# Antibody replacements at the surface of ribosomal protein uL23

The target was bacterial uL23, a protein of the large ribosomal subunit. The site comprised a short strand and its adjoining loop, nearby helices and the C-terminal tail, and it mixed aromatic with charged side chains. All structures and outcomes here were computed, and none rests on a binding measurement.

Target sequence: MAQHLRTPQDVVEKFWFTERTNMLQEDEGRYAFKVDLRANKAQIKNAIESIFKVKVDNVRVMNVPGKIRRVRVRAGSTPHWKKAIVKLKPGYTIEF

Starting antibody Fv: VH: EVQLVESGGGLVKPGGSLRLSCAASGFTFSEYRMHWVRQTPEKRLEWVATISGKGKATYFPDSVKGRFTISRDNAKNSLYLQMNSLRAEDTAVYYCARLDYDEEDNDIVGLAVWGQGTTVTVSS VL: DIVMTQTPLSLSVTPGQPASISCKSSQRPILPWISRLLNWYLQKPGQSPQLLIYYVSNRASGVPDRFSGSGSGTDFTLKISRVEAEDVGVYYCMQLRLSSATFGGGTKVEIK

Folding the sequences together gives this model.
Amino acid sequence: MAQHLRTPQDVVEKFWFTERTNMLQEDEGRYAFKVDLRANKAQIKNAIESIFKVKVDNVRVMNVPGKIRRVRVRAGSTPHWKKAIVKLKPGYTIEF
Amino acid sequence: EVQLVESGGGLVKPGGSLRLSCAASGFTFSEYRMHWVRQTPEKRLEWVATISGKGKATYFPDSVKGRFTISRDNAKNSLYLQMNSLRAEDTAVYYCARLDYDEEDNDIVGLAVWGQGTTVTVSS
Amino acid sequence: DIVMTQTPLSLSVTPGQPASISCKSSQRPILPWISRLLNWYLQKPGQSPQLLIYYVSNRASGVPDRFSGSGSGTDFTLKISRVEAEDVGVYYCMQLRLSSATFGGGTKVEIK
């Protein structure tokens, strides 16, 4: 059961915001998000529609591996996370 | 070096119009959202306008919506603010600013690069 | 409408002493991470605003570690552990929203 994903806010962690994703918004009407690793496409669609009051056309998901970091002489990595690319139906935007 | 330079400020009567410019250099201008922020004589900072990298989306607060327009010419690395129906309360120093990103964490940094400002005075 | 309220409106600080500035939001954003899009700016006399802190607590490039930010929800704080003469100016908090930005009213910091 997805009890850990009780609210839309549990699914959508933040915008994934870079120079490239900024261009995706304008070129393709696509928005990037960091989402919970356990979230599936349907949960992401429903969460985005609920939070932003928009209609979603499609969702792509991809797992992003953690980055390797060195702190002093030790190695570590950032956690894995899931990136969602959300395309909105025509006439909808998410303002930022 | 990244630079933003505003120009076009001046004295204008209420109801008048003025067009501000912001010349950008040292970065790929079209990849960045750009903003206008004004500072009133009371030293309050107020967001005035936002434009997306290709200029397709624009945003304004209610205080200026319908009177101000924001545009950009990416071939000339230039940002513009057209101000119409000016009022005394629009008197301010107008800054252009670039929205920066933290590429390492894919986060928004905020308005990290500012120009020197250009002064607009709306007075009889 | 969101209002960002800063206190105090002004501070007079003896050099080497700490300073603390509060910033409070009138509303909590629907998404918790949006509330953390909270920045601090310093405007030194005769200069444009410069970014000090972003995302509540991250120091911008070149900002000394005597500056620190903290907070959550609607309550945020900027601390200067030892005020120096170069720290004089007006400090602003700013909350970035999805399509807008809101600044606090400013806090003037002076050396006495």

Numbering is sequential along each chain. Antibody residues are labelled heavy or light, and unlabelled residues belong to the target.

## The CDR-L1 contacts and the acidic heavy-chain residues

Light I30H left predicted binding about the same as in the starting design. Both isoleucine and histidine only grazed target Gln9, so the added polarity had little to act on.

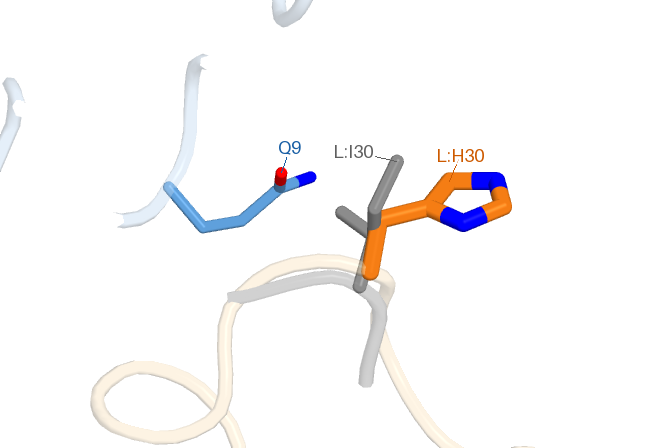
Light I30H beside target Gln9, with the old side chain in gray, the new one in orange and the target in blue. Only one of the repeated predictions is pictured each time, with dashes for its possible hydrogen bonds; the text follows the consensus of the predictions, so the two can differ.

Heavy A57V + heavy D105N came out level in the prediction. Heavy position 57 stayed at the fringe of target Glu26. Heavy Asn105 kept the backbone hydrogen bond to Lys14 but lacked the aspartate's salt bridge to Arg69, which suggested that this charge pair contributed little.

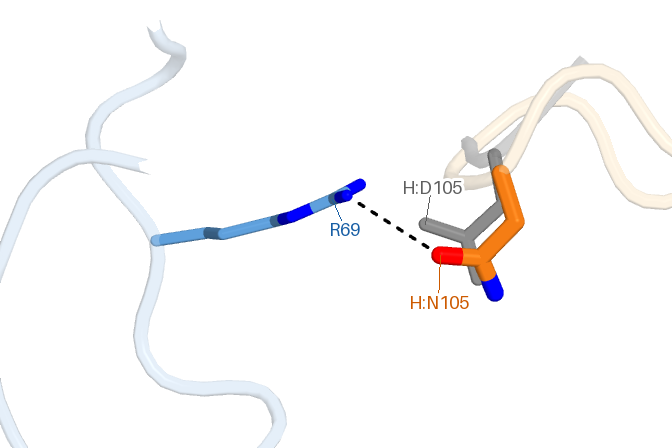
Heavy D105N with target Arg69.

With heavy E31G + light W33F, predicted affinity was essentially unchanged. Glycine removed a negative charge near target Glu19, along with the packing against it, and retained the backbone hydrogen bond to Asn22. Phenylalanine still lay against Glu13, Lys14 and Phe15 but could not reproduce the tryptophan's hydrogen bond to the Glu13 backbone. The effects may have been small or may have cancelled, and the starting design remained the best design so far.

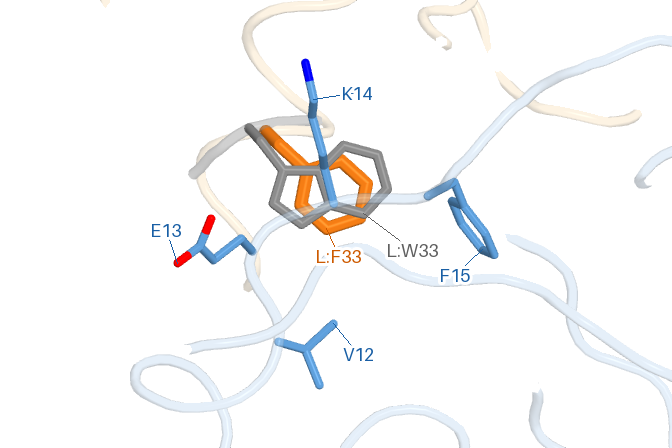
Light W33F with target Val12, Glu13, Lys14 and Phe15.

## CDR-H3 along the loop around target Phe17

Heavy N106G was predicted to strengthen binding. The asparagine had rested against target Trp16 and Thr18 while its backbone hydrogen-bonded to that of Phe17. Glycine kept this bond and shed the side-chain contacts. Nearby, heavy Glu103 settled against Thr18 and Glu19 and bonded to the Glu19 backbone, although heavy Glu104 lost its backbone bond to Lys67. Removing the side chain probably let CDR-H3 fit the target loop more comfortably. The replacement was carried forward.

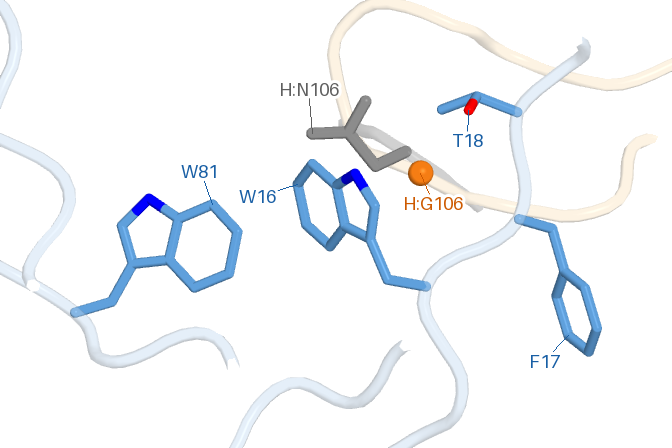
Heavy N106G with target Trp16, Phe17, Thr18 and Trp81.

Heavy E103G + heavy D105F was about equal by the score to the best design so far. Losing heavy Glu103 removed its packing and hydrogen bond, but also a like charge close to target Glu19. Heavy Phe105 preserved the backbone bond to Lys14 and leaned on Arg70. Gains and losses plausibly balanced, and neither replacement was kept.

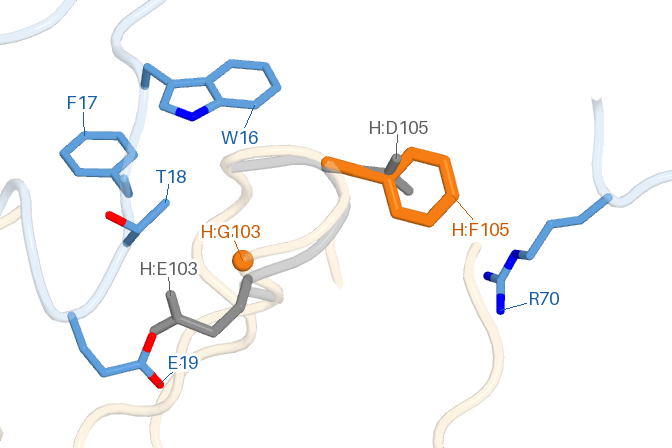
Heavy E103G + heavy D105F with target Trp16, Phe17, Thr18, Glu19 and Arg70.

## The acidic helix, the aromatic patch and the target loop

Heavy K54G + light W33F made no appreciable difference to predicted binding and was set aside. The lysine had packed against target Glu26 and Asp27 and formed a salt bridge with the latter, whereas glycine retained only the backbone bond to Glu26. Light Phe33 again kept the packing along the strand without the hydrogen bond. Neither lost polar contact appeared essential.

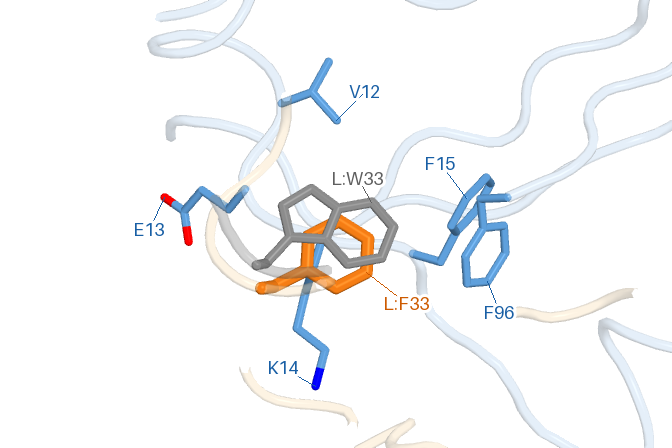
Light W33F with target Val12, Glu13, Lys14, Phe15 and Phe96.

Predicted affinity held steady with heavy I108L. Leucine covered target Phe17 as isoleucine had, consistent with either aliphatic shape suiting the ring. Heavy Tyr32 gained packing against Glu19 and light Ser99 a hydrogen bond to Glu95, without evident benefit. The mutant was not adopted.

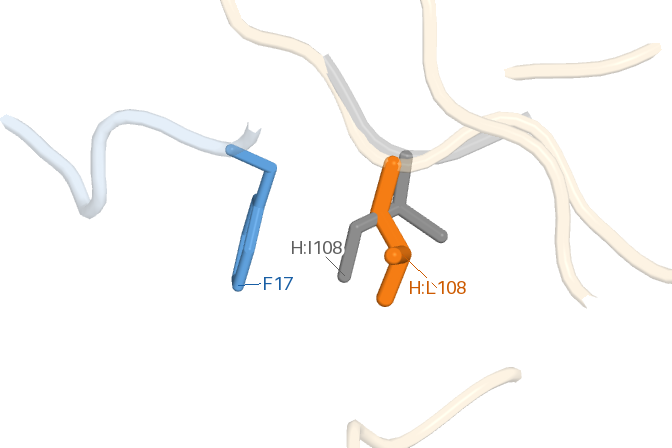
Heavy I108L with target Phe17.

Heavy Y59N + light L98I came out neither ahead nor behind in the prediction and was not retained. The tyrosine had rested on target Glu95, while the shorter asparagine found no stable partner. Light Leu98 had contacted Phe15 and Phe96 and shared a backbone hydrogen bond with Phe96. Isoleucine lost that bond and contacted Phe17 and Phe96, so the aromatic patch still had a hydrophobic partner. Elsewhere, heavy Tyr32 packed against Glu19 and the charge of heavy Glu31 no longer lay close to it, which may have offset the losses.

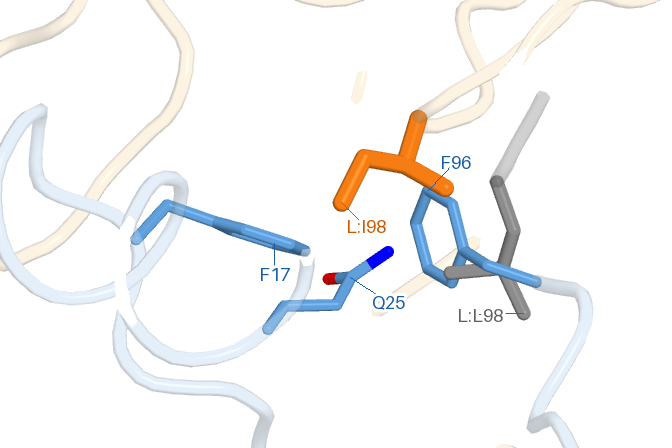
Light L98I with target Phe17, Gln25 and Phe96, with the old binder laid onto the new pose.

Heavy V109I had no clear effect on predicted binding. Neither side chain at this CDR-H3 position made lasting contact with the target, and the best design so far was unchanged.

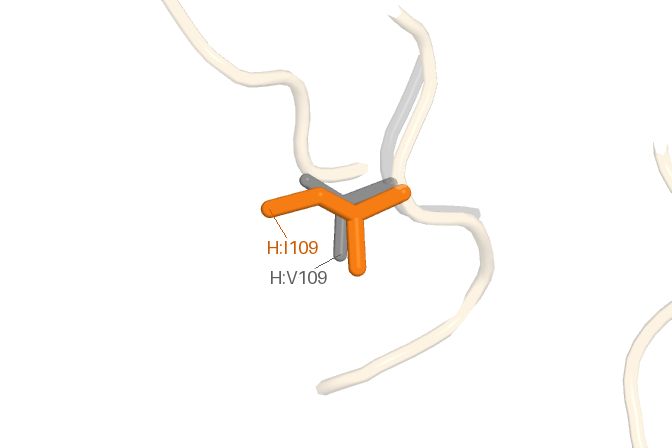
Heavy V109I, with no target residue near enough to draw.

Heavy G106D was predicted to weaken binding. Aspartate pressed against target Trp16 and Thr18 and hydrogen-bonded to Trp16, but the backbone bond to Phe17 disappeared. Heavy Glu103 also lost its hold on Thr18 and Glu19, while heavy Glu104 regained interactions with Lys67 and Arg69. The side chain apparently won its own contacts at the expense of the loop's fit, and glycine was retained.

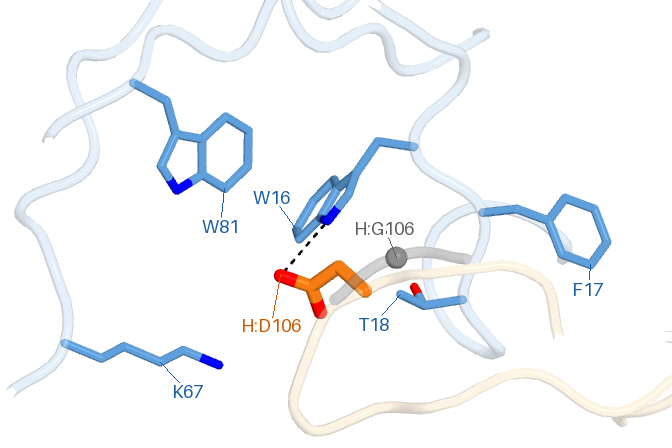
Heavy G106D with target Trp16, Phe17, Thr18, Lys67 and Trp81.

## CDR-H2 and the margins of the interface

Predicted affinity increased with heavy G53V + heavy I108L. Heavy Val53 kept the glycine's backbone bond to target Glu26 and added packing against Asn22 and Met23 on the helix. Heavy Leu108 simply maintained the contact with Phe17. Because heavy I108L alone had been neutral in the same background, the gain most likely came from valine covering helix surface that glycine had left open. Both replacements were carried forward.

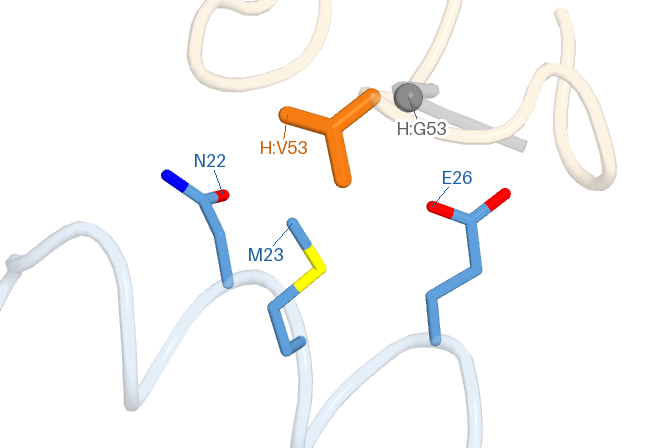
Heavy G53V with target Asn22, Met23 and Glu26.

Heavy A57V + light P29S roughly matched the best design so far in the prediction and was not kept. Heavy position 57 again only brushed target Glu26, and light position 29 had no persistent contact as proline or serine. Heavy Asp105 gained a salt bridge to Arg69, while heavy Val53 lost its contact with Met23.

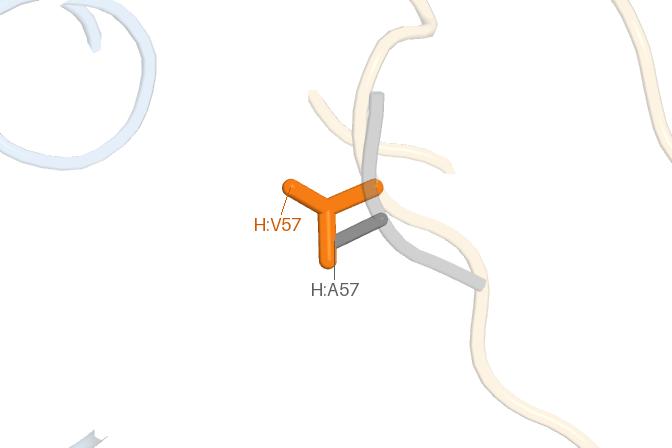
Heavy A57V, with no target residue near enough to draw.

Heavy V109I + light P29S was superior by the score and became the best design so far. Neither position engaged the target steadily before or after, and the contact gained was a hydrogen bond from light Trp33 to the backbone of target Val12. Replacing proline may have let CDR-L1 adjust, but each replacement had already appeared in a neutral mutant. Neither could be credited alone, and the contacts did not fully explain the gain.

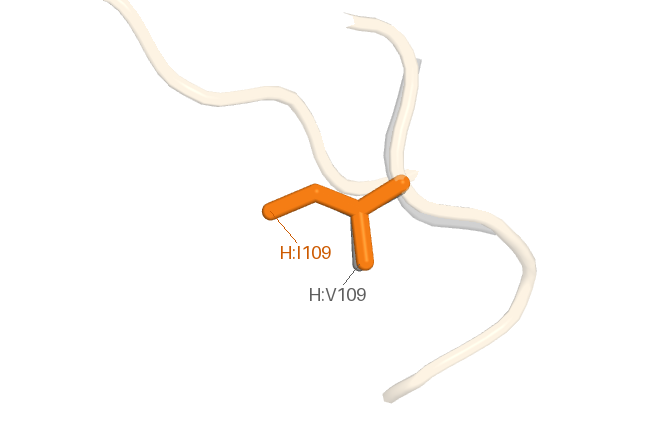
Heavy V109I, shown without target residues because none lay close enough.

## Heavy-chain side chains facing the target loop and helix

Predicted binding was much weaker with heavy Y101T + light L37F, and the pair was rejected. Heavy Tyr101 had spanned target Phe17, Thr18 and Glu19, whereas threonine reached only Phe17. Light Leu37 had skimmed Phe96, and the larger phenylalanine packed against both Phe17 and Phe96. Meanwhile, heavy Leu99 lost contact with Phe17 and light Trp33 with Phe96. Loss of the broad tyrosine ring, crowding by the new ring, or both could have been responsible.

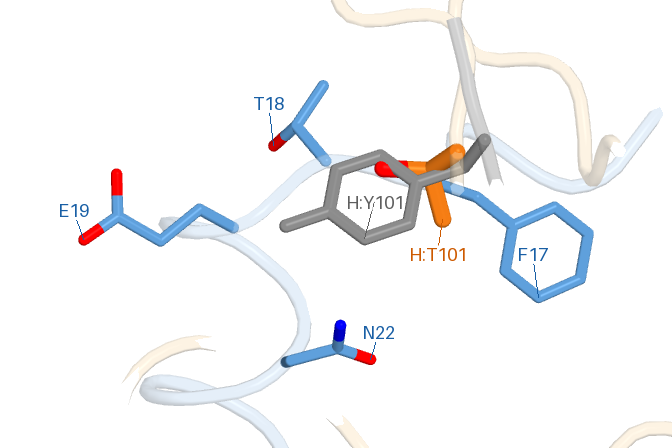
Heavy Y101T with target Phe17, Thr18, Glu19 and Asn22.

Heavy G106V came out far behind in the prediction. Like aspartate, valine lay against target Trp16 and Thr18 and forfeited the backbone bond to Phe17. Heavy Arg33 also lost its packing on Phe17, and new hydrogen bonds from heavy Lys56 and heavy Tyr59 did not compensate. Neutral polar, acidic and hydrophobic side chains had all fared worse than glycine, which pointed to limited space or backbone geometry as the constraint. Glycine stayed.

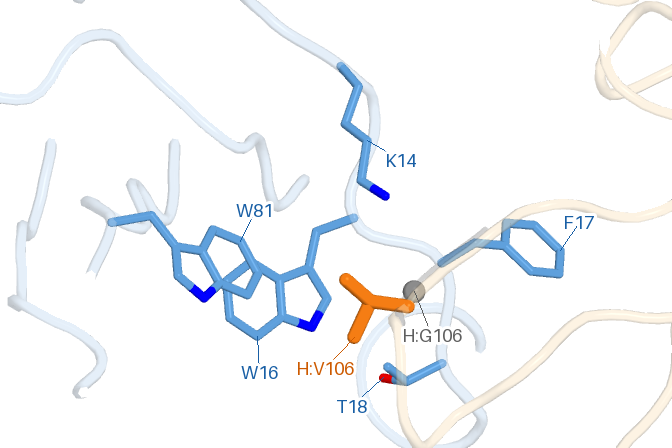
Heavy G106V with target Lys14, Trp16, Phe17, Thr18 and Trp81.

Heavy V53T decreased predicted affinity. Threonine kept the backbone bond to target Glu26 and added a side-chain hydrogen bond to it, but gave up the packing on Asn22 and Met23. Other contacts shifted both ways: heavy Asp105 gained a salt bridge to Arg69, for example, while heavy Arg33 lost its bond to Gln25 and light Trp33 its bond to Val12. Since threonine and valine are similar in size, nonpolar packing seemed more useful here than another hydrogen bond. Valine was retained.

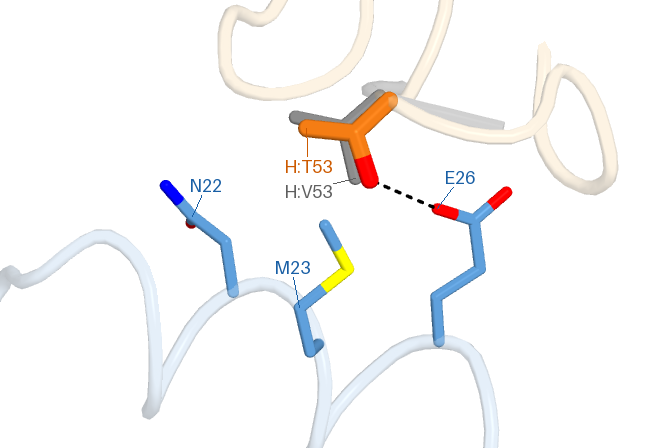
Heavy V53T with target Asn22, Met23 and Glu26.

## The interface as a whole

The best design overall carried heavy G53V + heavy N106G + heavy I108L + heavy V109I + light P29S. It came out far ahead of the starting design in the prediction, and its interface was modelled with confidence.

Its sequence: VH: EVQLVESGGGLVKPGGSLRLSCAASGFTFSEYRMHWVRQTPEKRLEWVATISVKGKATYFPDSVKGRFTISRDNAKNSLYLQMNSLRAEDTAVYYCARLDYDEEDGDLIGLAVWGQGTTVTVSS VL: DIVMTQTPLSLSVTPGQPASISCKSSQRSILPWISRLLNWYLQKPGQSPQLLIYYVSNRASGVPDRFSGSGSGTDFTLKISRVEAEDVGVYYCMQLRLSSATFGGGTKVEIK

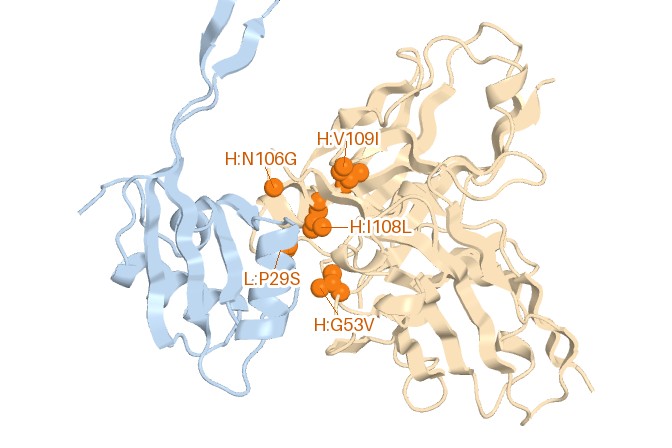
The whole final complex, with the target in pale blue, the binder in pale orange and side chains that differ from the start as orange spheres.

The predictions favored a binder that paired its backbone with target Phe17 and covered the surrounding nonpolar surface. The clearest preferences were glycine at heavy position 106 and a compact hydrophobic side chain, valine, at heavy position 53 against Asn22 and Met23. Heavy Tyr101, heavy Leu99, heavy Leu108, light Trp33 and light Leu98 covered the patch of Phe15, Phe17 and Phe96, and conservative replacements were tolerated at the last three positions. The CDR-H2 backbone held Glu26, while heavy Arg33 bonded to Asn22 and Gln25 and heavy Asp107 paired with Lys14, although those two side chains were never varied. Heavy Ile109 and light Ser29 were favored together, apparently through an indirect effect.

The predictions disfavored every side chain tried at heavy position 106, polar threonine at heavy position 53, and shrinking heavy Tyr101 while enlarging light Leu37. The salt bridges of heavy Lys54 and heavy Asp105 appeared dispensable, and new side-chain hydrogen bonds brought no predicted benefit when they came at the cost of the Phe17 backbone pairing or the packing on the helix.